# A nanobody against a DUF4160 domain-containing protein

The surface covered by this nanobody was a strand, the loop leading into it and a neighbouring helix, where charged side chains surrounded a few hydrophobic ones. The target was a DUF4160 domain-containing protein from an Acidobacteriota bacterium. Nothing was measured: the structures were predicted, and each mutation's effect was inferred from a computed assessment of the interface.

Target: MPTILIQSGFRFMINTDDHEPMHVHVIYQGRSILIEFENEVKVRRNRGISDRNIRRILRITEENQTYFQAKWREIYG

Starting nanobody: EVQLQESGGGLVQAGGSLRLSCAASGSDVSLYSVGWYRQAPGKQREVVAVIYVFGRTKYVDSVKGRFTISRDNAKNTVYLQMNSLKPEDTAVYYCNVDQRFYELPSEWGKGTLVTVSS

Co-folded model of the target and the binder:
Amino acid sequence: MPTILIQSGFRFMINTDDHEPMHVHVIYQGRSILIEFENEVKVRRNRGISDRNIRRILRITEENQTYFQAKWREIYG
Amino acid sequence: EVQLQESGGGLVQAGGSLRLSCAASGSDVSLYSVGWYRQAPGKQREVVAVIYVFGRTKYVDSVKGRFTISRDNAKNTVYLQMNSLKPEDTAVYYCNVDQRFYELPSEWGKGTLVTVSS
Repeated sequence: MPTILIQSGFRFMINTDDHEPMHVHVIYQGRSILIEFENEVKVRRNRGISDRNIRRILRITEENQTYFQAKWREIYG
Repeated sequence: EVQLQESGGGLVQAGGSLRLSCAASGSDVSLYSVGWYRQAPGKQREVVAVIYVFGRTKYVDSVKGRFTISRDNAKNTVYLQMNSLKPEDTAVYYCNVDQRFYELPSEWGKGTLVTVSS
């Protein structure tokens, strides 16, 4: 539900009904992908995001990982 | 969707070496965390090694220092180099995408058999 980052048209959201490990939902042009970021950044589930955009999303997630972890702890913590 | 195919298993004497290959198709393997897993007869499948998207690796203690996981992006392939092999390394080896932090994958390929004789 809360949006924690919008960058390059990607909307990063933490959903309030999700569980560990820490993960973010990313929305792009009606498509979505789920990225885990608690420790290693991983694609958990892709629903229509192209390989090119997956790579961009992974880079953005890695670059913002500490911030995302802090936001997760604010929401669930 | 990424599809993975294991190869490179065989019969080897204790102390020997083998390199297993995990060839990917349908997507770029470098976008995924990829693990090698193994299952000996009558035992549970266990994680052996994982390579993560940004290159960090992890190993089960029993293979640390003997096995090396690596990725060749140009060949879209993940490798497991197995050195100083022991009879207890005998198993069917599988590669798979590490999709969830604490969960094993639910779908598996046929694997590649490694037999280490004494």

Numbering is sequential along each chain rather than by an antibody scheme, and residues are the nanobody's unless labelled as the target's. Each variant was built on and compared with the baseline, the best design up to that point.

## L31V+F54L

L31 in CDR1 lay against target helix residues D51, I54, R55 and L58, while F54 in CDR2 touched target V41, L58 and E62. Computed binding fell sharply, and no reliable pose emerged. The smaller side chains may have left this partly hydrophobic patch underfilled.

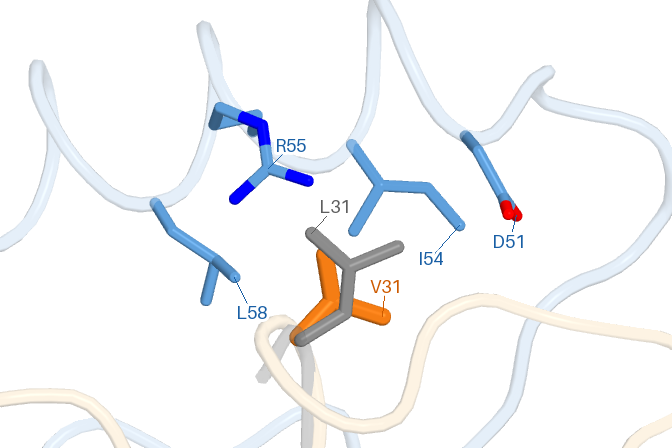
L31V overlaid on the baseline pose near target D51, I54, R55 and L58, with the old side chain gray, the new one orange and the target blue. The close-ups each come from a single predicted structure, whose polar contacts are dashed; a bond that most other predictions lack is treated as absent in the text.

## Y52K+R100E

Y52 in CDR2 rested on target E40 and K42, and R100 in CDR3 on the like-charged target R44. The pair was predicted to be strongly deleterious, leaving the docking uncertain. Glutamate might have suited target R44, but lysine sacrificed an aromatic ring and risked repulsion from target K42.

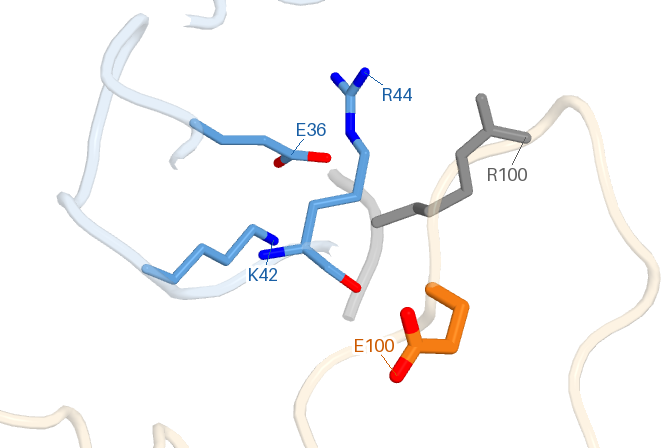
R100E with target E36, K42 and R44.

## S33G+F54W

S33 in CDR1 touched target K42, and F54 bridged the target's loop and helix. This variant ranked far worse and had no dependable pose. Tryptophan may have been too bulky, though its effect could not be separated from the glycine's.

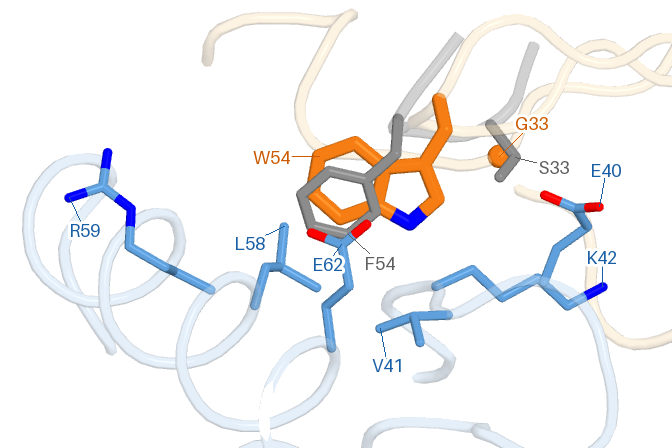
F54W and S33G with target V41, K42, L58 and E62.

## D28E+F54Y+R100Y

D28 in CDR1 formed a salt bridge with target R55 and a backbone hydrogen bond to target D51; F54 touched target V41, L58 and E62, and R100 target R44. Predicted affinity was much lower. With no trustworthy pose, the loss could not be traced to any one mutation.

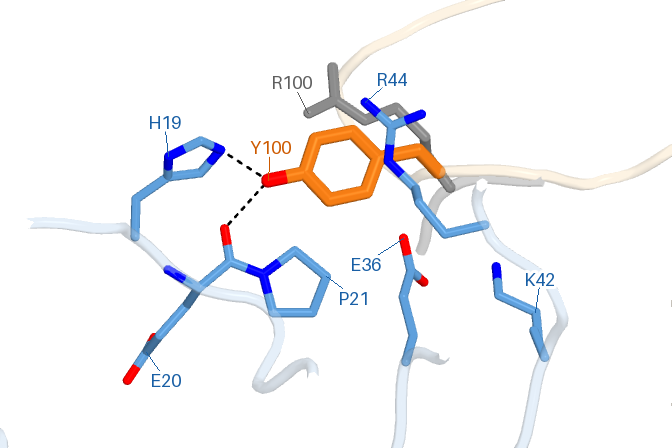
R100Y with target P21, E36, K42 and R44.

## D28S+S30G

Both CDR1 residues engaged target R55, D28 through its charge and S30 through a hydrogen bond. The change was predicted to be neutral, and the baseline stayed. S28 kept the backbone bond to target D51, while G30 made no stable contact, suggesting that both links to target R55 were dispensable.

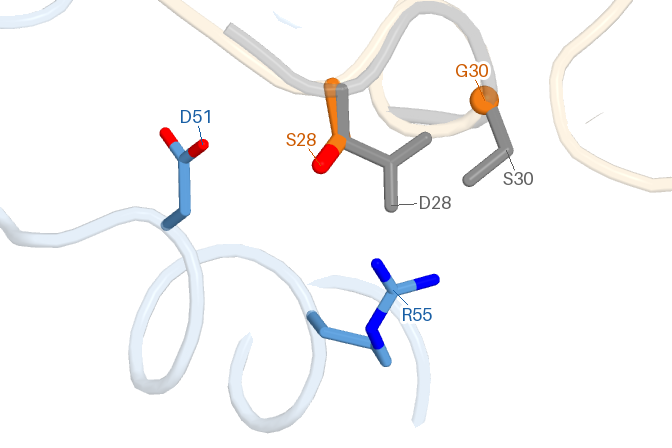
D28S and S30G with target D51 and R55.

## D28Y+Y52K

D28 sat by target D51 and R55, and Y52 by target E40 and K42. By the model, this variant was far less likely to bind, and its placement was unresolved. Y52K had now featured in two large losses, which cast suspicion on it without isolating it.

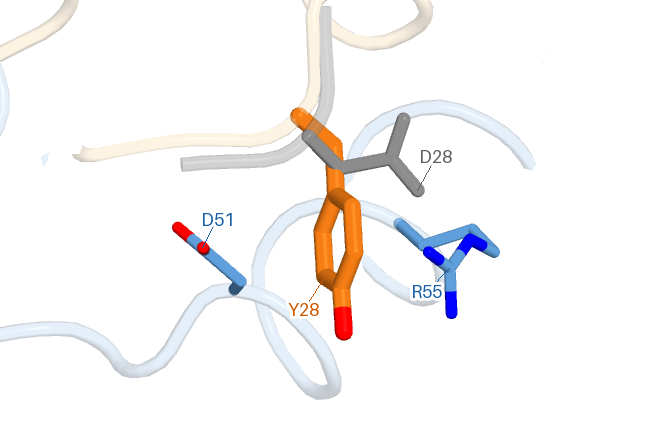
D28Y with target D51 and R55.

## L31F+S33R

L31 nestled against the target helix, and S33 against target K42. Computed binding went down steeply, with no convincing pose. Both larger side chains could have crowded the interface, and arginine would have brought positive charge beside the target lysine.

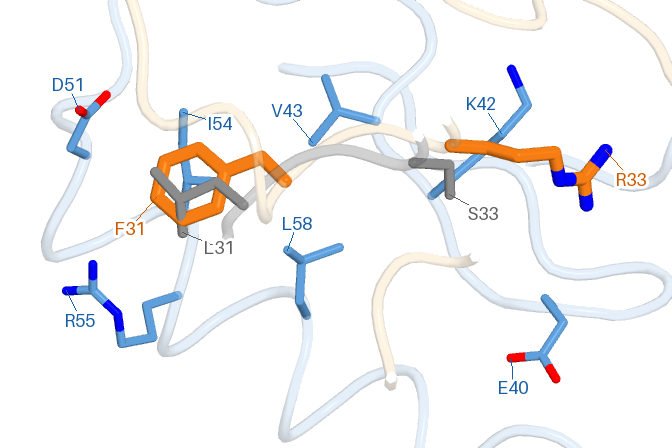
L31F and S33R with target K42, I54, R55 and L58.

## R56H+D98E+Q99G

R56 in CDR2 formed a salt bridge with target E40. In CDR3, D98 formed another with target K42, while Q99 grazed target E36, V43 and R44. The combination was predicted to be beneficial and became the baseline.

H56 packed against target E40 and hydrogen-bonded to it, whereas E98 and G99 only brushed target K42. Y52 lost its contact with that lysine, and R100 moved near it while gaining a salt bridge to target E36. Glycine may have let CDR3 settle differently, but the credit belonged to the three mutations together.

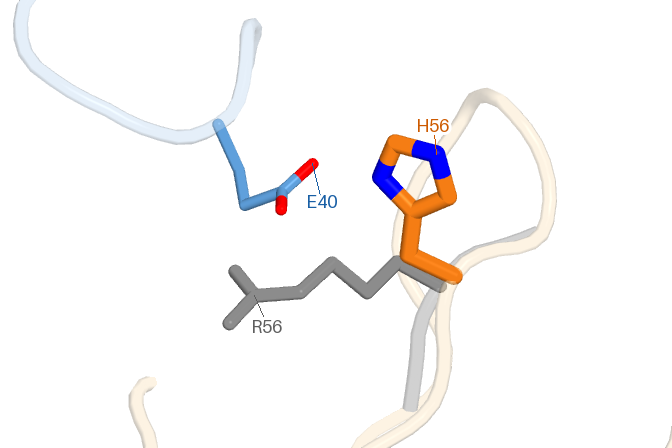
R56H with target E40.

## D28T+E98L

D28 still engaged target D51 and R55, and E98 lightly touched target K42. The variant ranked worse. T28 added a hydrogen bond to target D51 but lost the salt bridge, L98 leaned on target K42, and R100 lost its pairing with target E36. Since D28S+S30G had been neutral, the likelier cost lay in CDR3, perhaps in removing an acid beside a basic strand.

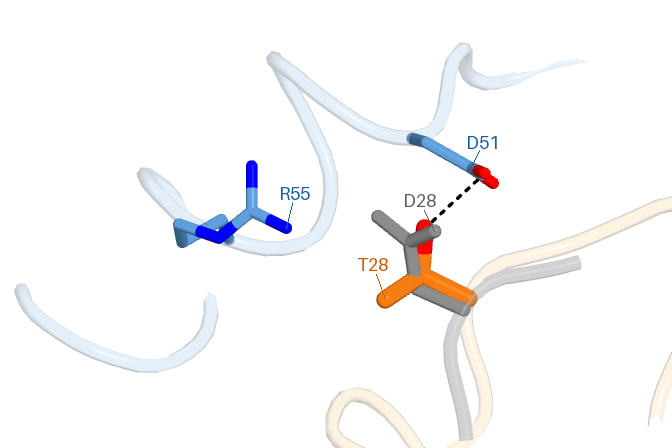
D28T with target D51 and R55.

## D28N+S33G

D28 paired with target R55, and S33 rested on target K42. Predicted affinity was far lower, and the model found no secure pose. The original contacts did not explain so large a loss from such modest changes.

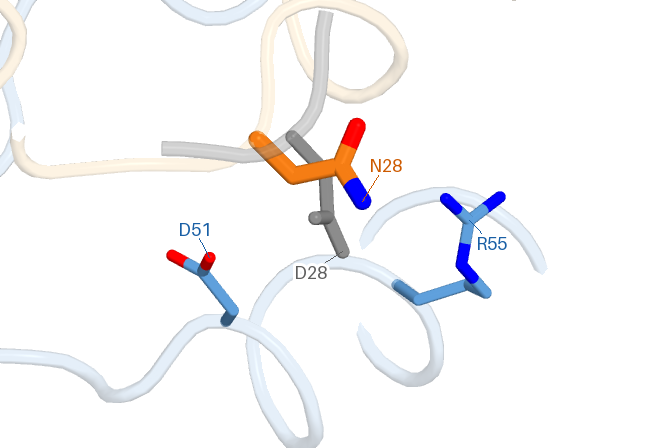
D28N with target D51 and R55.

## F54R+H56V+E98N

F54 touched target V41, L58 and E62, H56 bonded to target E40, and E98 skimmed target K42. The set was predicted to be severely deleterious, without a credible docking. Arginine probably suited the hydrophobic patch poorly despite the nearby glutamate, and valine's side chain could not replace the histidine's hydrogen bond.

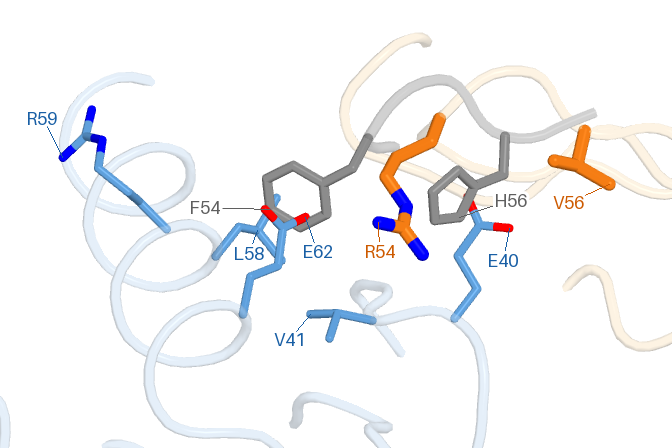
F54R and H56V with target E40, V41, L58 and E62.

## F54W+G99A

F54 lay across target V41, L58 and E62, and G99 made glancing contact with target K42. Computed binding dropped heavily, leaving the pose in doubt. Tryptophan again may have been too large, or alanine may have restricted the CDR3 backbone.

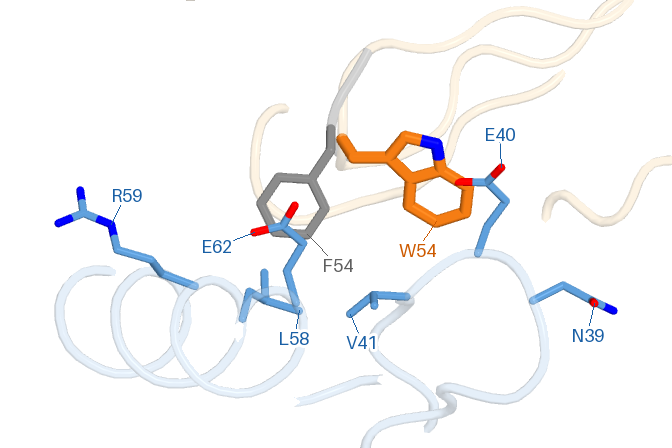
F54W overlaid on the baseline pose near target V41, L58 and E62.

## Y52V+F54Y+H56Q

Y52 and H56 both contacted target E40, with F54 between them reaching the target helix. The variant ranked much worse and could not be placed reliably. Losing two rings around target E40, or adding a hydroxyl near target V41 and L58, could have been responsible.

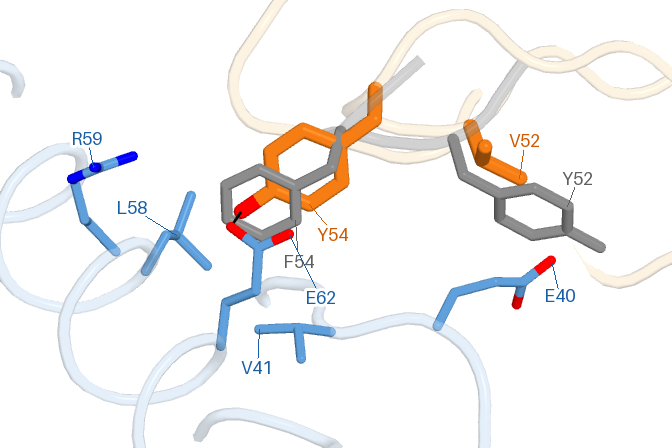
F54Y and Y52V with target E40, V41, L58 and E62.

## F54I+E98R

F54 covered target V41 and L58, while E98 lay at the edge of target K42. The model judged binding much less likely and offered no firm pose. Isoleucine lacked the ring's flat surface, and arginine probably met repulsion from the basic strand.

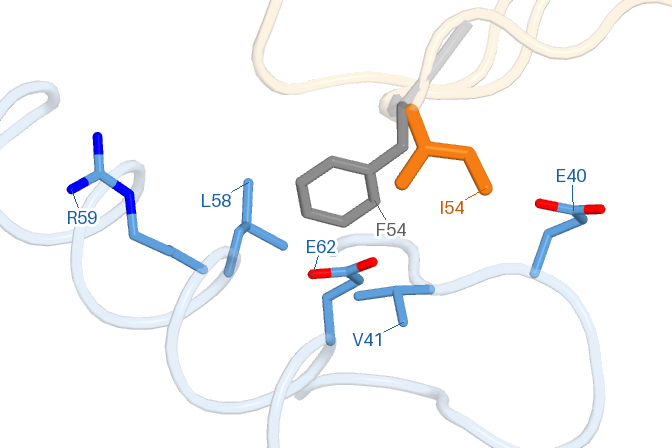
F54I overlaid on the baseline pose near target V41, L58 and E62.

## S33Y+F54I

S33 abutted target K42, and F54 target V41, L58 and E62. Predicted affinity was far lower, with the docking unsettled. As with S33R, a large side chain at position 33 may not have fitted, though F54I confounded that reading.

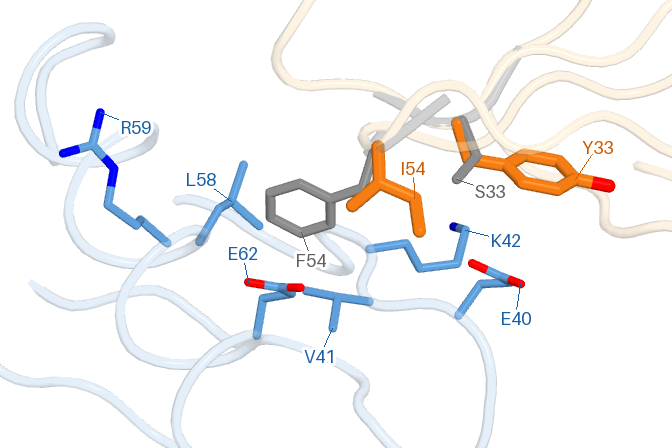
F54I and S33Y overlaid on the baseline pose near target V41, K42, L58 and E62.

## L31R+R100I

L31 packed into the target helix, and R100 paired with target E36 close to target K42 and R44. Computed binding went down markedly, and no dependable pose remained. Arginine at position 31 would have put charge against target I54 and L58 and beside target R55, a plausible cause.

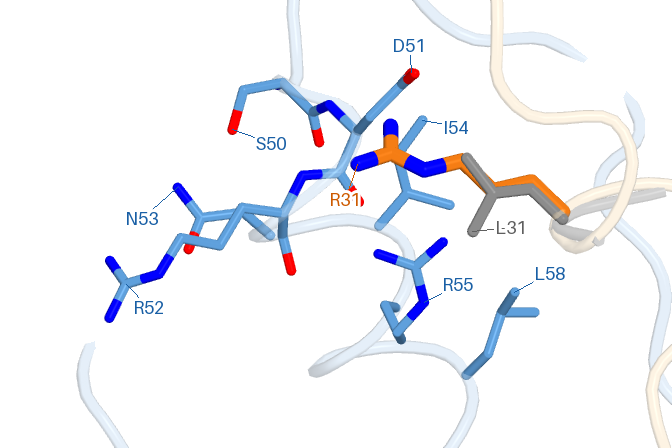
L31R overlaid on the baseline pose near target D51, I54, R55 and L58.

## S33G+R100G

S33 pressed on target K42, and R100 held its salt bridge to target E36 amid the positive charges of target K42 and R44. The pair was predicted to be strongly beneficial and became the baseline.

Both glycines only grazed target K42, and F54 lost contact with target L58. Y32, however, gained a backbone-to-backbone hydrogen bond with target V43, along with packing and a hydrogen bond to target N46. Removing the side chains probably relieved crowding and repulsion, letting the backbones approach. S33G had appeared in two large losses, so its effect seemed to depend on context.

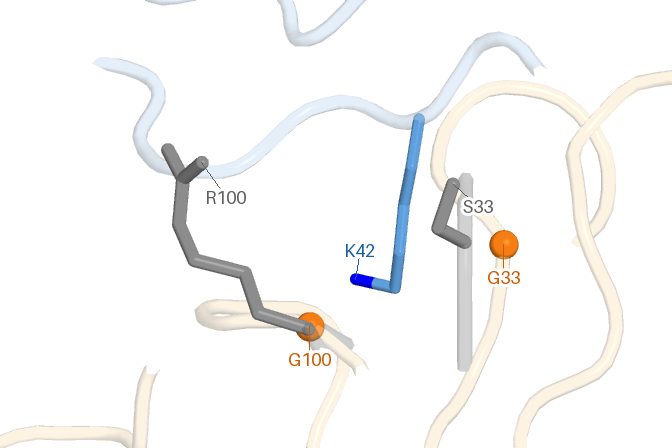
R100G and S33G near target K42, with the earlier binder superposed on the variant's pose.

## Y32R+Y52H

Y32 now bonded to target V43 and N46 and also touched target I54, while Y52 covered target E40, V41 and K42. This variant ranked far worse and had no well-defined pose. The loss of tyrosine packing was a likely cause, perhaps compounded by more positive charge near the basic strand.

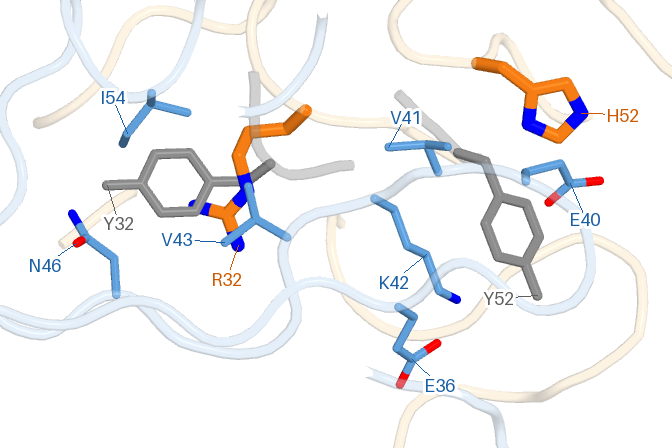
Y32R and Y52H with target E40, V41, K42, V43, N46 and I54.

## The final design

The best design carried S33G+R56H+D98E+Q99G+R100G. It ranked far better than the start, and its interface was predicted with confidence.

Final nanobody: EVQLQESGGGLVQAGGSLRLSCAASGSDVSLYGVGWYRQAPGKQREVVAVIYVFGHTKYVDSVKGRFTISRDNAKNTVYLQMNSLKPEDTAVYYCNVEGGFYELPSEWGKGTLVTVSS

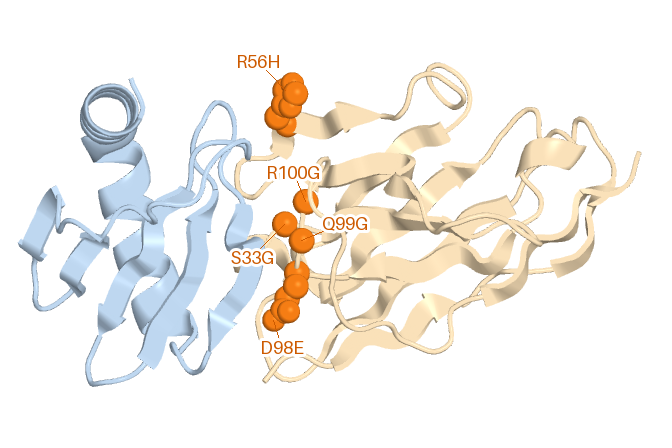
The final complex, with the target pale blue, the nanobody pale orange and the mutated side chains as orange spheres.

## What this target wants from a binder

The predictions favored a close backbone approach to the target's strand and the loop before it. In the final model, V53, Y32 and G99 made main-chain hydrogen bonds with target V41, V43 and R44, respectively, and the backbones of V97 and G99 bonded to target K42. Glycines at 33, 99 and 100 appeared to make room for this.

Hydrophobic and aromatic side chains carried the packing: L31 on target I54 and L58, Y32 on target V43, N46 and I54, Y52 and H56 on target E40, and F54 on target V41 and E62. Every variant replacing L31, Y32, Y52 or F54 ranked far worse, although each carried other mutations too.

Glutamate at 98 suited the basic strand, ending in a salt bridge with target R47, while the link from D28 to target R55 seemed optional. The predictions argued against bulk at 33, added positive charge near target K42 and R44, and even conservative changes to L31 or F54.